The starting design is a 65-residue minibinder of three helices, which lays its second helix across a bacterial DUF4347 domain-containing protein while the other two touch the target on either side. Binding has not been measured; all structures and outcomes here are computed predictions.

Target: MNTLIIHPEDPSTSFLNIVYKDIPNKTLVTGGISKQEVMELIKEHDRIMMMGHGSPVGLFGIGKFTDTTSIFGNYASYVIDKTMVPLLREKEHSVFIWCNADQFVQEHQLKGFYSGMFISEVGEAIYCGLPGTHQDIVDESNFGFVNILSGYINEDTETIYKNVKEEYGVIAEENPVALYNHKRLYKNI

Starting design: PKPFTEEDQKKYDKYMELLRNADLDDEEGRYLAQYLAIKLLRILAEYGNWDEAQKLLEAFRKAMQ

Predicted structure:
Amino acid sequence: MNTLIIHPEDPSTSFLNIVYKDIPNKTLVTGGISKQEVMELIKEHDRIMMMGHGSPVGLFGIGKFTDTTSIFGNYASYVIDKTMVPLLREKEHSVFIWCNADQFVQEHQLKGFYSGMFISEVGEAIYCGLPGTHQDIVDESNFGFVNILSGYINEDTETIYKNVKEEYGVIAEENPVALYNHKRLYKNI
Amino acid sequence: PKPFTEEDQKKYDKYMELLRNADLDDEEGRYLAQYLAIKLLRILAEYGNWDEAQKLLEAFRKAMQ
């Protein structure tokens, strides 16, 4: 199984690289190509992993892709959106980790492991109703999540979901950020 | 609260400008504004400006209504 990883380069989401560092047959894309080139790569890979910042519409390119003029002038520009849906529907074991990816996945009936709103930085914790959350609590949740997920990432979606929900759920018992995120992890088989 | 570094002040000012210009009548403009608000909240919290972070969040939520 070959895996395409679309993970726009950004320090606030760089911890997510732990999830895919040990995947043996992968192509990593963090930017430097066009959206059309991303579509061609999607055609060539069995599994698509998509992670970063986004919205219900898709995954933000955050100015890292060549059809943008600057990082801030183009960060409303999506590297993954509805134009990829016909291609993404053909994939069985995709991964969608961005804020409100659930709305994108559910609207388009895509298959895989995916998140809803996901707190990975202090600003998100404040936004989601957890004010006064310190960085170390967020870091514990982040690294707990990616260390657990990385252990199952080469399994099928059902196995990923079951084991991540169980093991991350242990962290969620004592970490309010992990509790928030744990309730917002989903599968579609 | 502590003063911003020069680099973080530039980042904060740029995010504030982009947020001020976001089209809140457009659904995608509202998603952009949310992204920017979250980045601003992180910067304020990082510098100990928790009261200002709460005020920004309240003002943002009113603007989004």

On binder helix 1, K14, Y15 and L18 gather around target F72. Along helix 2, Y31 covers target S55, P56 and V57, Y35 meets target H53 and F60, and K39 and R42 form salt bridges with target E121. Binder Q34, I38 and L41 join W50, L57, F60 and R61 of helix 3 around the target helix bearing I126 and Y127. All mutations are in the binder.

Round 1 tests Y31N+L32M, and predicted recognition of the target equals that of the running best, here the starting design. On helix 2, N31 gives up the ring's contacts with target P56 and V57 but hydrogen-bonds to target S55, while M32 rests against target A76, which leucine only grazed. Gains and losses may cancel, and neither mutation is kept.

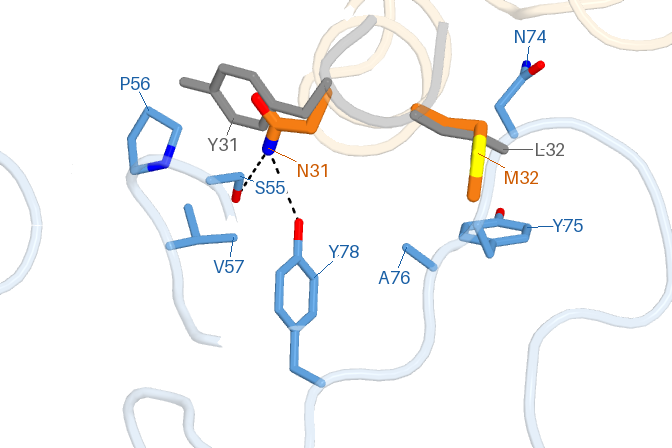
Y31N+L32M near target S55, P56, V57 and A76, with old side chains in gray, new ones in orange and target residues in blue. Only one of the repeated predictions is pictured each time, with dashes for its possible hydrogen bonds; the text counts only contacts that most of the models share.

Round 2 brings L18F+L32I, whose predicted affinity is higher than that of the running best. On helix 1, F18 touches target F72 as leucine did, now ring against ring. The branched I32 trades a marginal contact with target A76 for a hydrophobic one with target I71. Either could help, and this round cannot separate them. Both are carried forward.

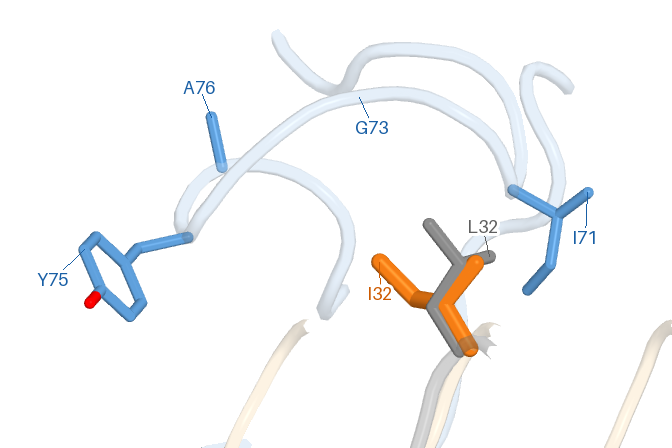
L32I beside target I71 and A76.

In round 3, the A45W+W50L variant is modelled to bind far less tightly than the running best. On helix 2, W45 reaches target V122, I126 and H134, where alanine made little contact. On helix 3, however, L50 loses the hold that tryptophan had on target V122, I126 and G132. The new ring may be a poor substitute for the old one, or may itself crowd the site. The pair is dropped.

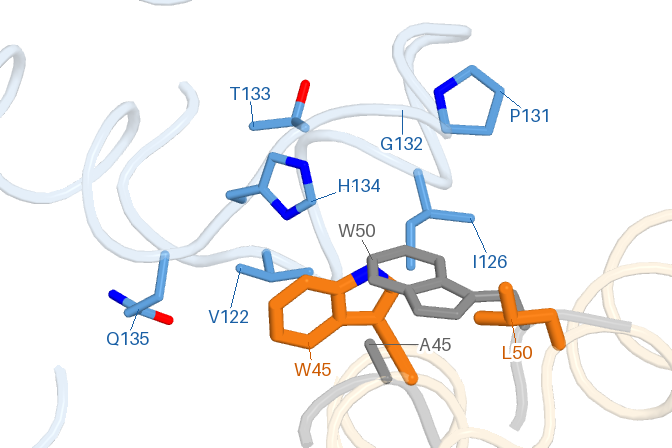
A45W+W50L with target V122, I126, G132 and H134.

Round 4 assesses Y31H, which is predicted to bind as strongly as the running best. The smaller ring stays against target S55 and P56 and lets go of V57, suggesting that tyrosine's extra reach brings little net benefit. The binder keeps Y31.

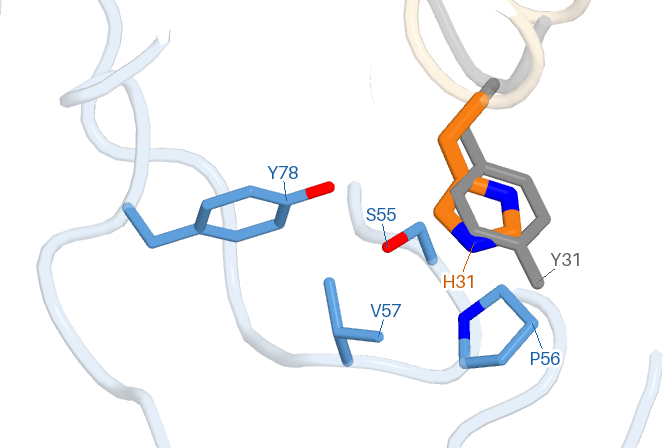
Y31H next to target S55, P56 and V57.

In round 5's Y31G variant, predicted recognition improves over the running best. Glycine only brushes target S55, F60 and Y78, but contacts appear elsewhere on helix 2. Binder E27 meets target V57, E28 makes a backbone hydrogen bond with target Y78, and Q34 hydrogen-bonds to target N100, although binder W50 loses target V122. Removing the side chain plausibly lets the helix settle against the target's loops in a way that tyrosine, histidine and asparagine do not allow. Y31G is carried forward.

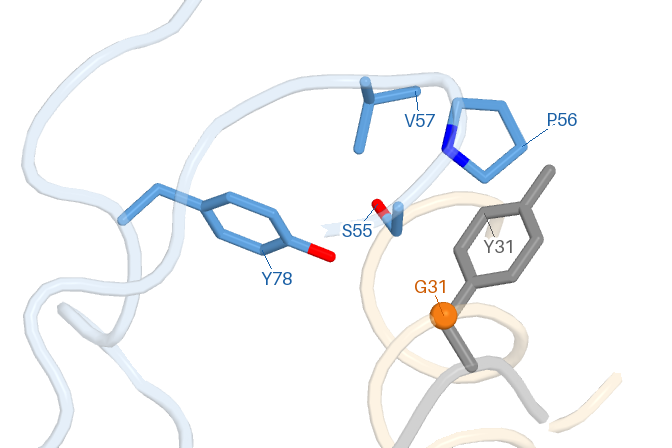
Y31G with target S55, P56, V57 and Y78.

Round 6 introduces E27P+R42Q, and computed affinity is higher than for the running best. P27 keeps only a faint touch on target V57, though proline may suit this early part of helix 2 by restricting the backbone. Q42 gives up arginine's salt bridge with target E121, instead lying against target V122 and hydrogen-bonding to the backbone of target V122 and G123. Such bonds may locate the helix more precisely than a flexible charge pair, but neither mutation is tested alone. Both are kept.

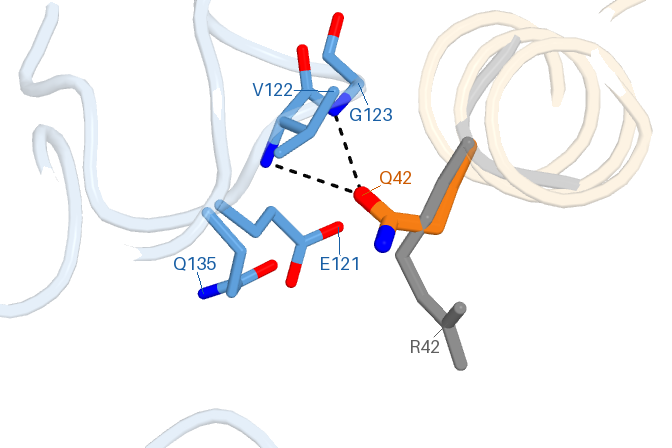
R42Q beside target E121, V122 and G123.

With Y15L in round 7, the modelled complex is as tight as that of the running best. Leucine takes over tyrosine's contact with target F72; binder K14 loses that ring, and binder E28 gains target V57. This helix 1 position appears not to need an aromatic group. The running best is unchanged.

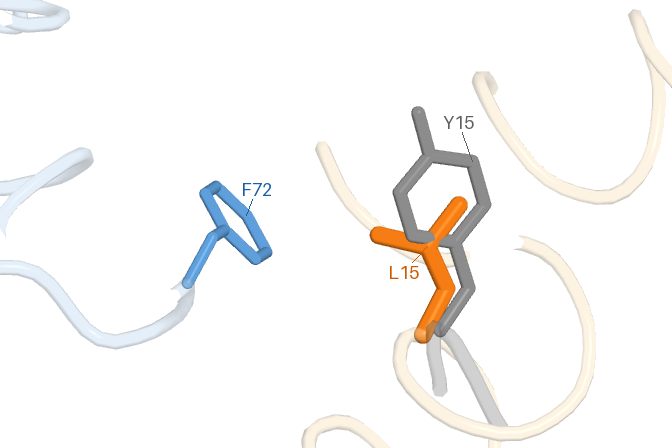
Y15L against target F72.

Round 8 examines Y35F, a variant expected to bind as strongly as the running best. Phenylalanine sits against target H53, F60 and I71 just as tyrosine does, so the hydroxyl seems dispensable in this largely nonpolar patch. Binder K14 again parts from target F72 without evident cost. Y35 stays.

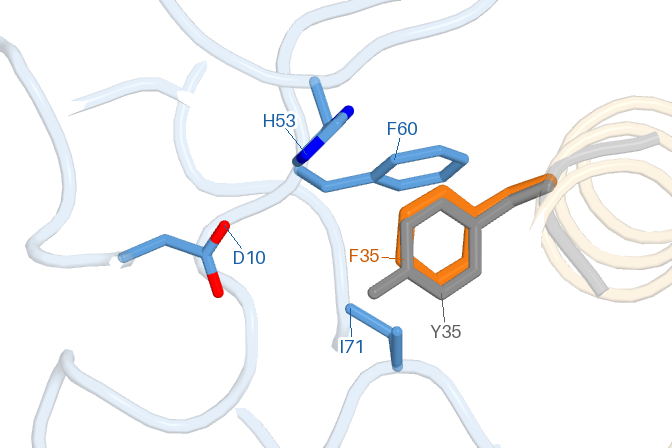
Y35F among target H53, F60 and I71.

In round 9, with K11D+L40Q, predicted recognition is poorer than in the running best. Neither position has a lasting contact with the target before or after, so the contacts do not explain the loss. Aspartate may weaken helix 1, or glutamine on helix 2 may remove hydrophobic support within the binder. Both are discarded.

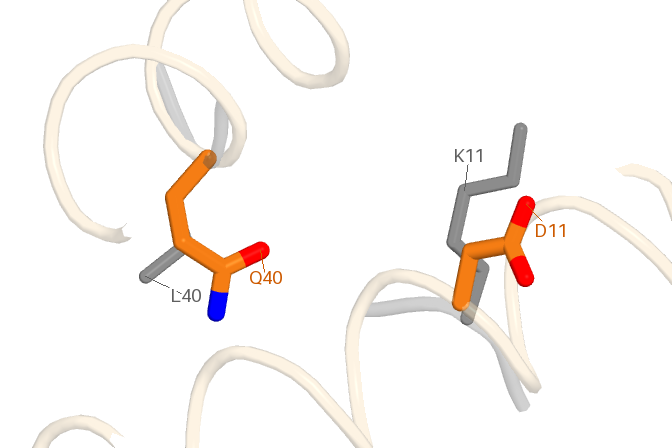
K11D+L40Q, with no target residue near enough to be drawn.

Round 10 applies the reversion F18L, and predicted affinity is about the same as for the running best. Leucine retains the contact with target F72 and also touches target I71. This points to L32I as the likelier source of the gain in round 2, although the design has changed since then. F18 remains.

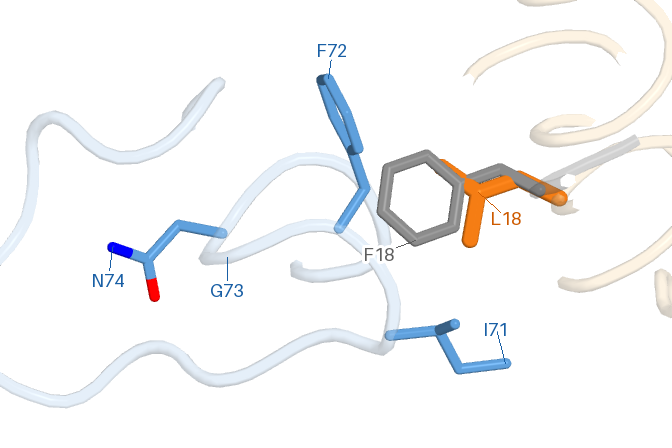
F18L near target I71 and F72.

The Y35F+E58A variant of round 11 is computed to bind as tightly as the running best. F35 holds target H53 and F60 but loses I71. Position 58, on helix 3, makes no stable target contact as either glutamate or alanine, so its charge appears to matter little. Neither mutation is adopted.

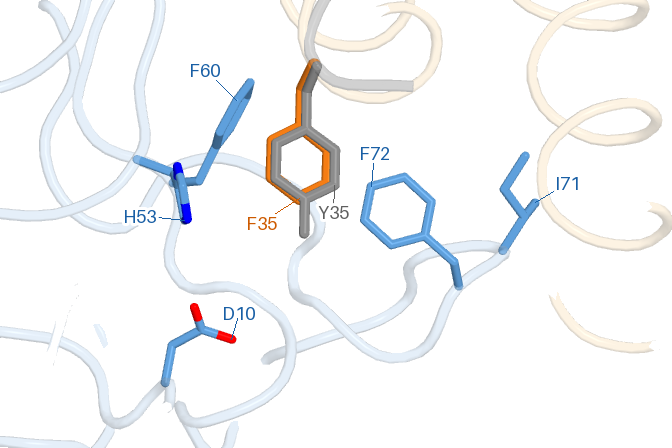
Y35F with target H53, F60, I71 and F72.

Round 12 assesses Q34E+Y35F, and predicted binding is as strong as in the running best. E34 preserves glutamine's hydrogen bonds to target N100 and Y127, plausibly because both side chains offer an oxygen acceptor. F35 again keeps target H53 and F60 without I71, while binder E28 gains target V57 and binder K14 loses target F72. The running best stands.

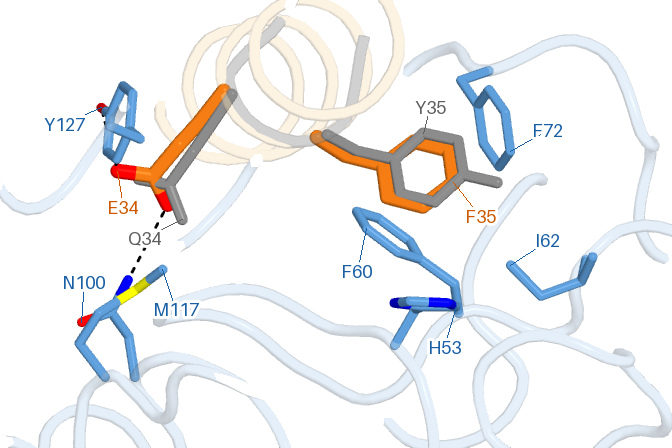
Q34E+Y35F near target H53, F60, N100 and Y127.

In the L19I+Q34E variant of round 13, modelled recognition matches that of the running best. Position 19 on helix 1 has no persistent target contact with either side chain. E34 once more bonds to target N100 and Y127 and lies along the latter's ring, as glutamine does, supporting the idea that a negative charge is tolerated here. The pair is not kept.

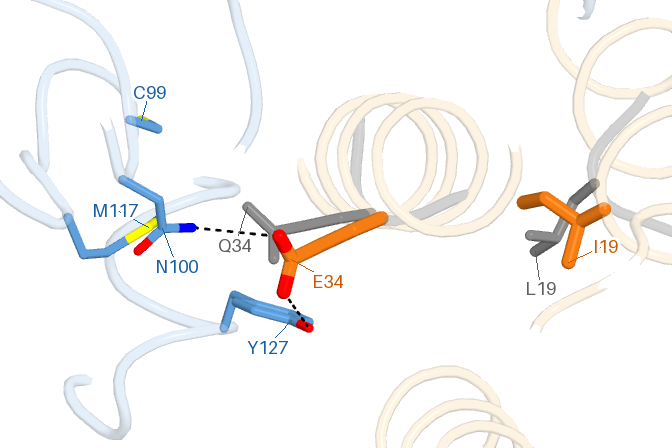
L19I+Q34E with target N100, M117 and Y127.

Round 14 tries Y12F+Y35F, whose expected affinity is the same as that of the running best. Each mutation removes a hydroxyl. Position 12 on helix 1 stays out of regular contact with the target, and F35 maintains tyrosine's contacts with target H53, F60 and I71. Both tyrosines remain, though neither hydroxyl seems necessary.

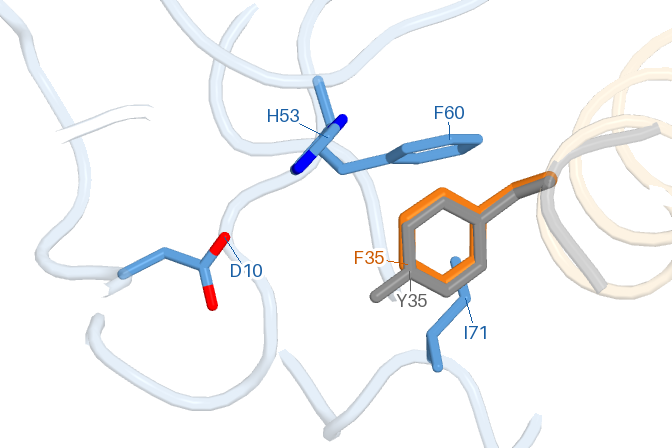
Y35F beside target D10, H53, F60 and I71.

With L41Y in round 15, the predicted complex is less tight than that of the running best. Leucine on helix 2 fits against target G123, I126 and Y127, whereas tyrosine loses Y127. Binder Q34 also loses its bond to target N100, W50 leaves target I126, and Q42 exchanges its bond to the target V122 backbone for one to target E121. Binder I32 gains target Y78, evidently without making up the difference. The larger, more polar side chain seems to unsettle its neighbours, and L41 is retained.

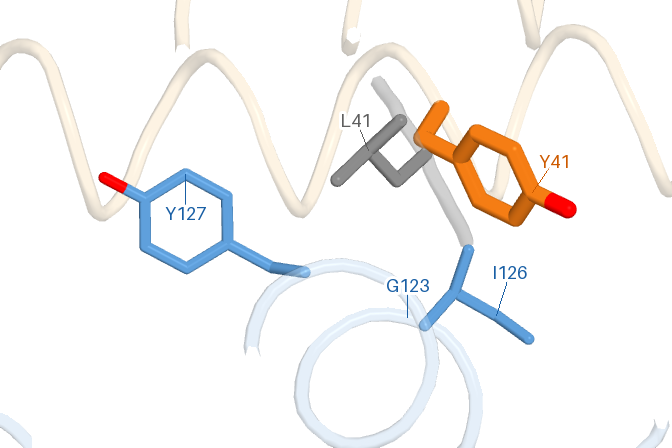
L41Y against target G123, I126 and Y127.

Round 16 examines E28M+G31F, which is predicted to bind far less strongly than the running best. M28 still touches target Y78 but lacks the backbone hydrogen bond. F31 covers target S55, P56 and V57, as the original tyrosine did, while binder Q34 loses target N100 and binder K14 loses target F72. The hydrogen bonds gained with glycine thus disappear, consistent with a ring propping the helix away, though E28M may share the responsibility. Both are dropped.

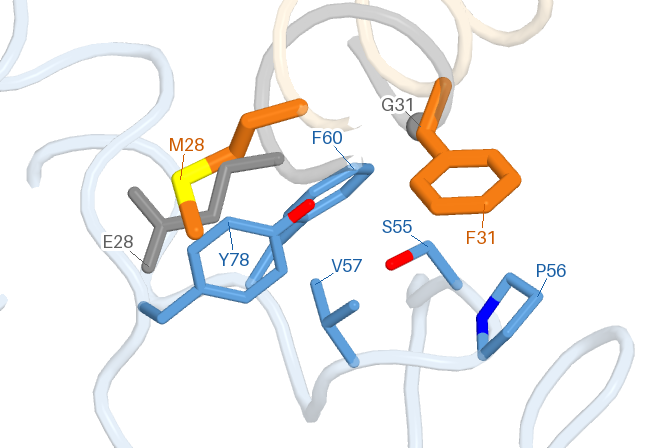
E28M+G31F with target S55, P56, V57 and Y78.

The best design overall is the one from round 6. It carries L18F+E27P+Y31G+L32I+R42Q, its predicted binding is far better than that of the start, and its interface is modelled with confidence.

Final design: PKPFTEEDQKKYDKYMEFLRNADLDDPEGRGIAQYLAIKLLQILAEYGNWDEAQKLLEAFRKAMQ

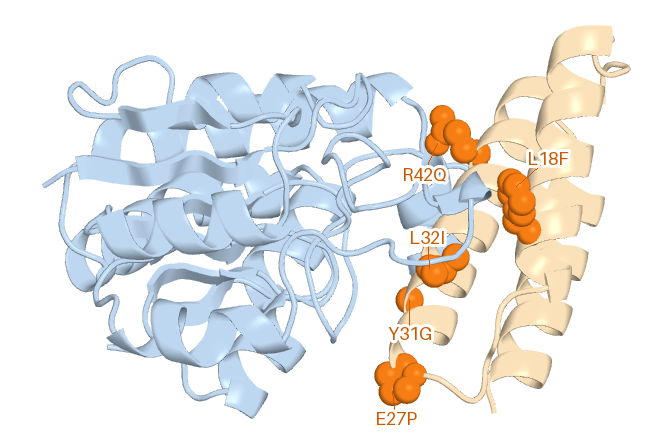
The final complex, with the target in pale blue, the binder in pale orange and side chains that differ from the start as orange spheres.

The predictions favor a binder whose second helix lies close along the target. The clearest preference is glycine at binder position 31, facing the target's S55 loop. Nearby, the favored binder has isoleucine at 32, finally resting on target F60; tyrosine or phenylalanine at 35 against target H53 and F60; and glutamine or glutamate at 34 to bond with target N100 and Y127. Binder K39, never varied, pairs with target E121. Glutamine at 42, bonding to the target backbone, is favored together with proline at 27.

On the flanks, the predictions favor hydrophobic cover. Target F72 accepts either leucine or an aromatic ring at binder positions 15 and 18. The patch around target I126 and Y127 appears more selective, and is covered by binder L41 and W50 along with the unvaried I38, L57 and F60. The changes to avoid are a ring at 31, tyrosine at 41, moving the tryptophan from 50 to 45, and K11D+L40Q, which lowers predicted binding without any direct hold on the target.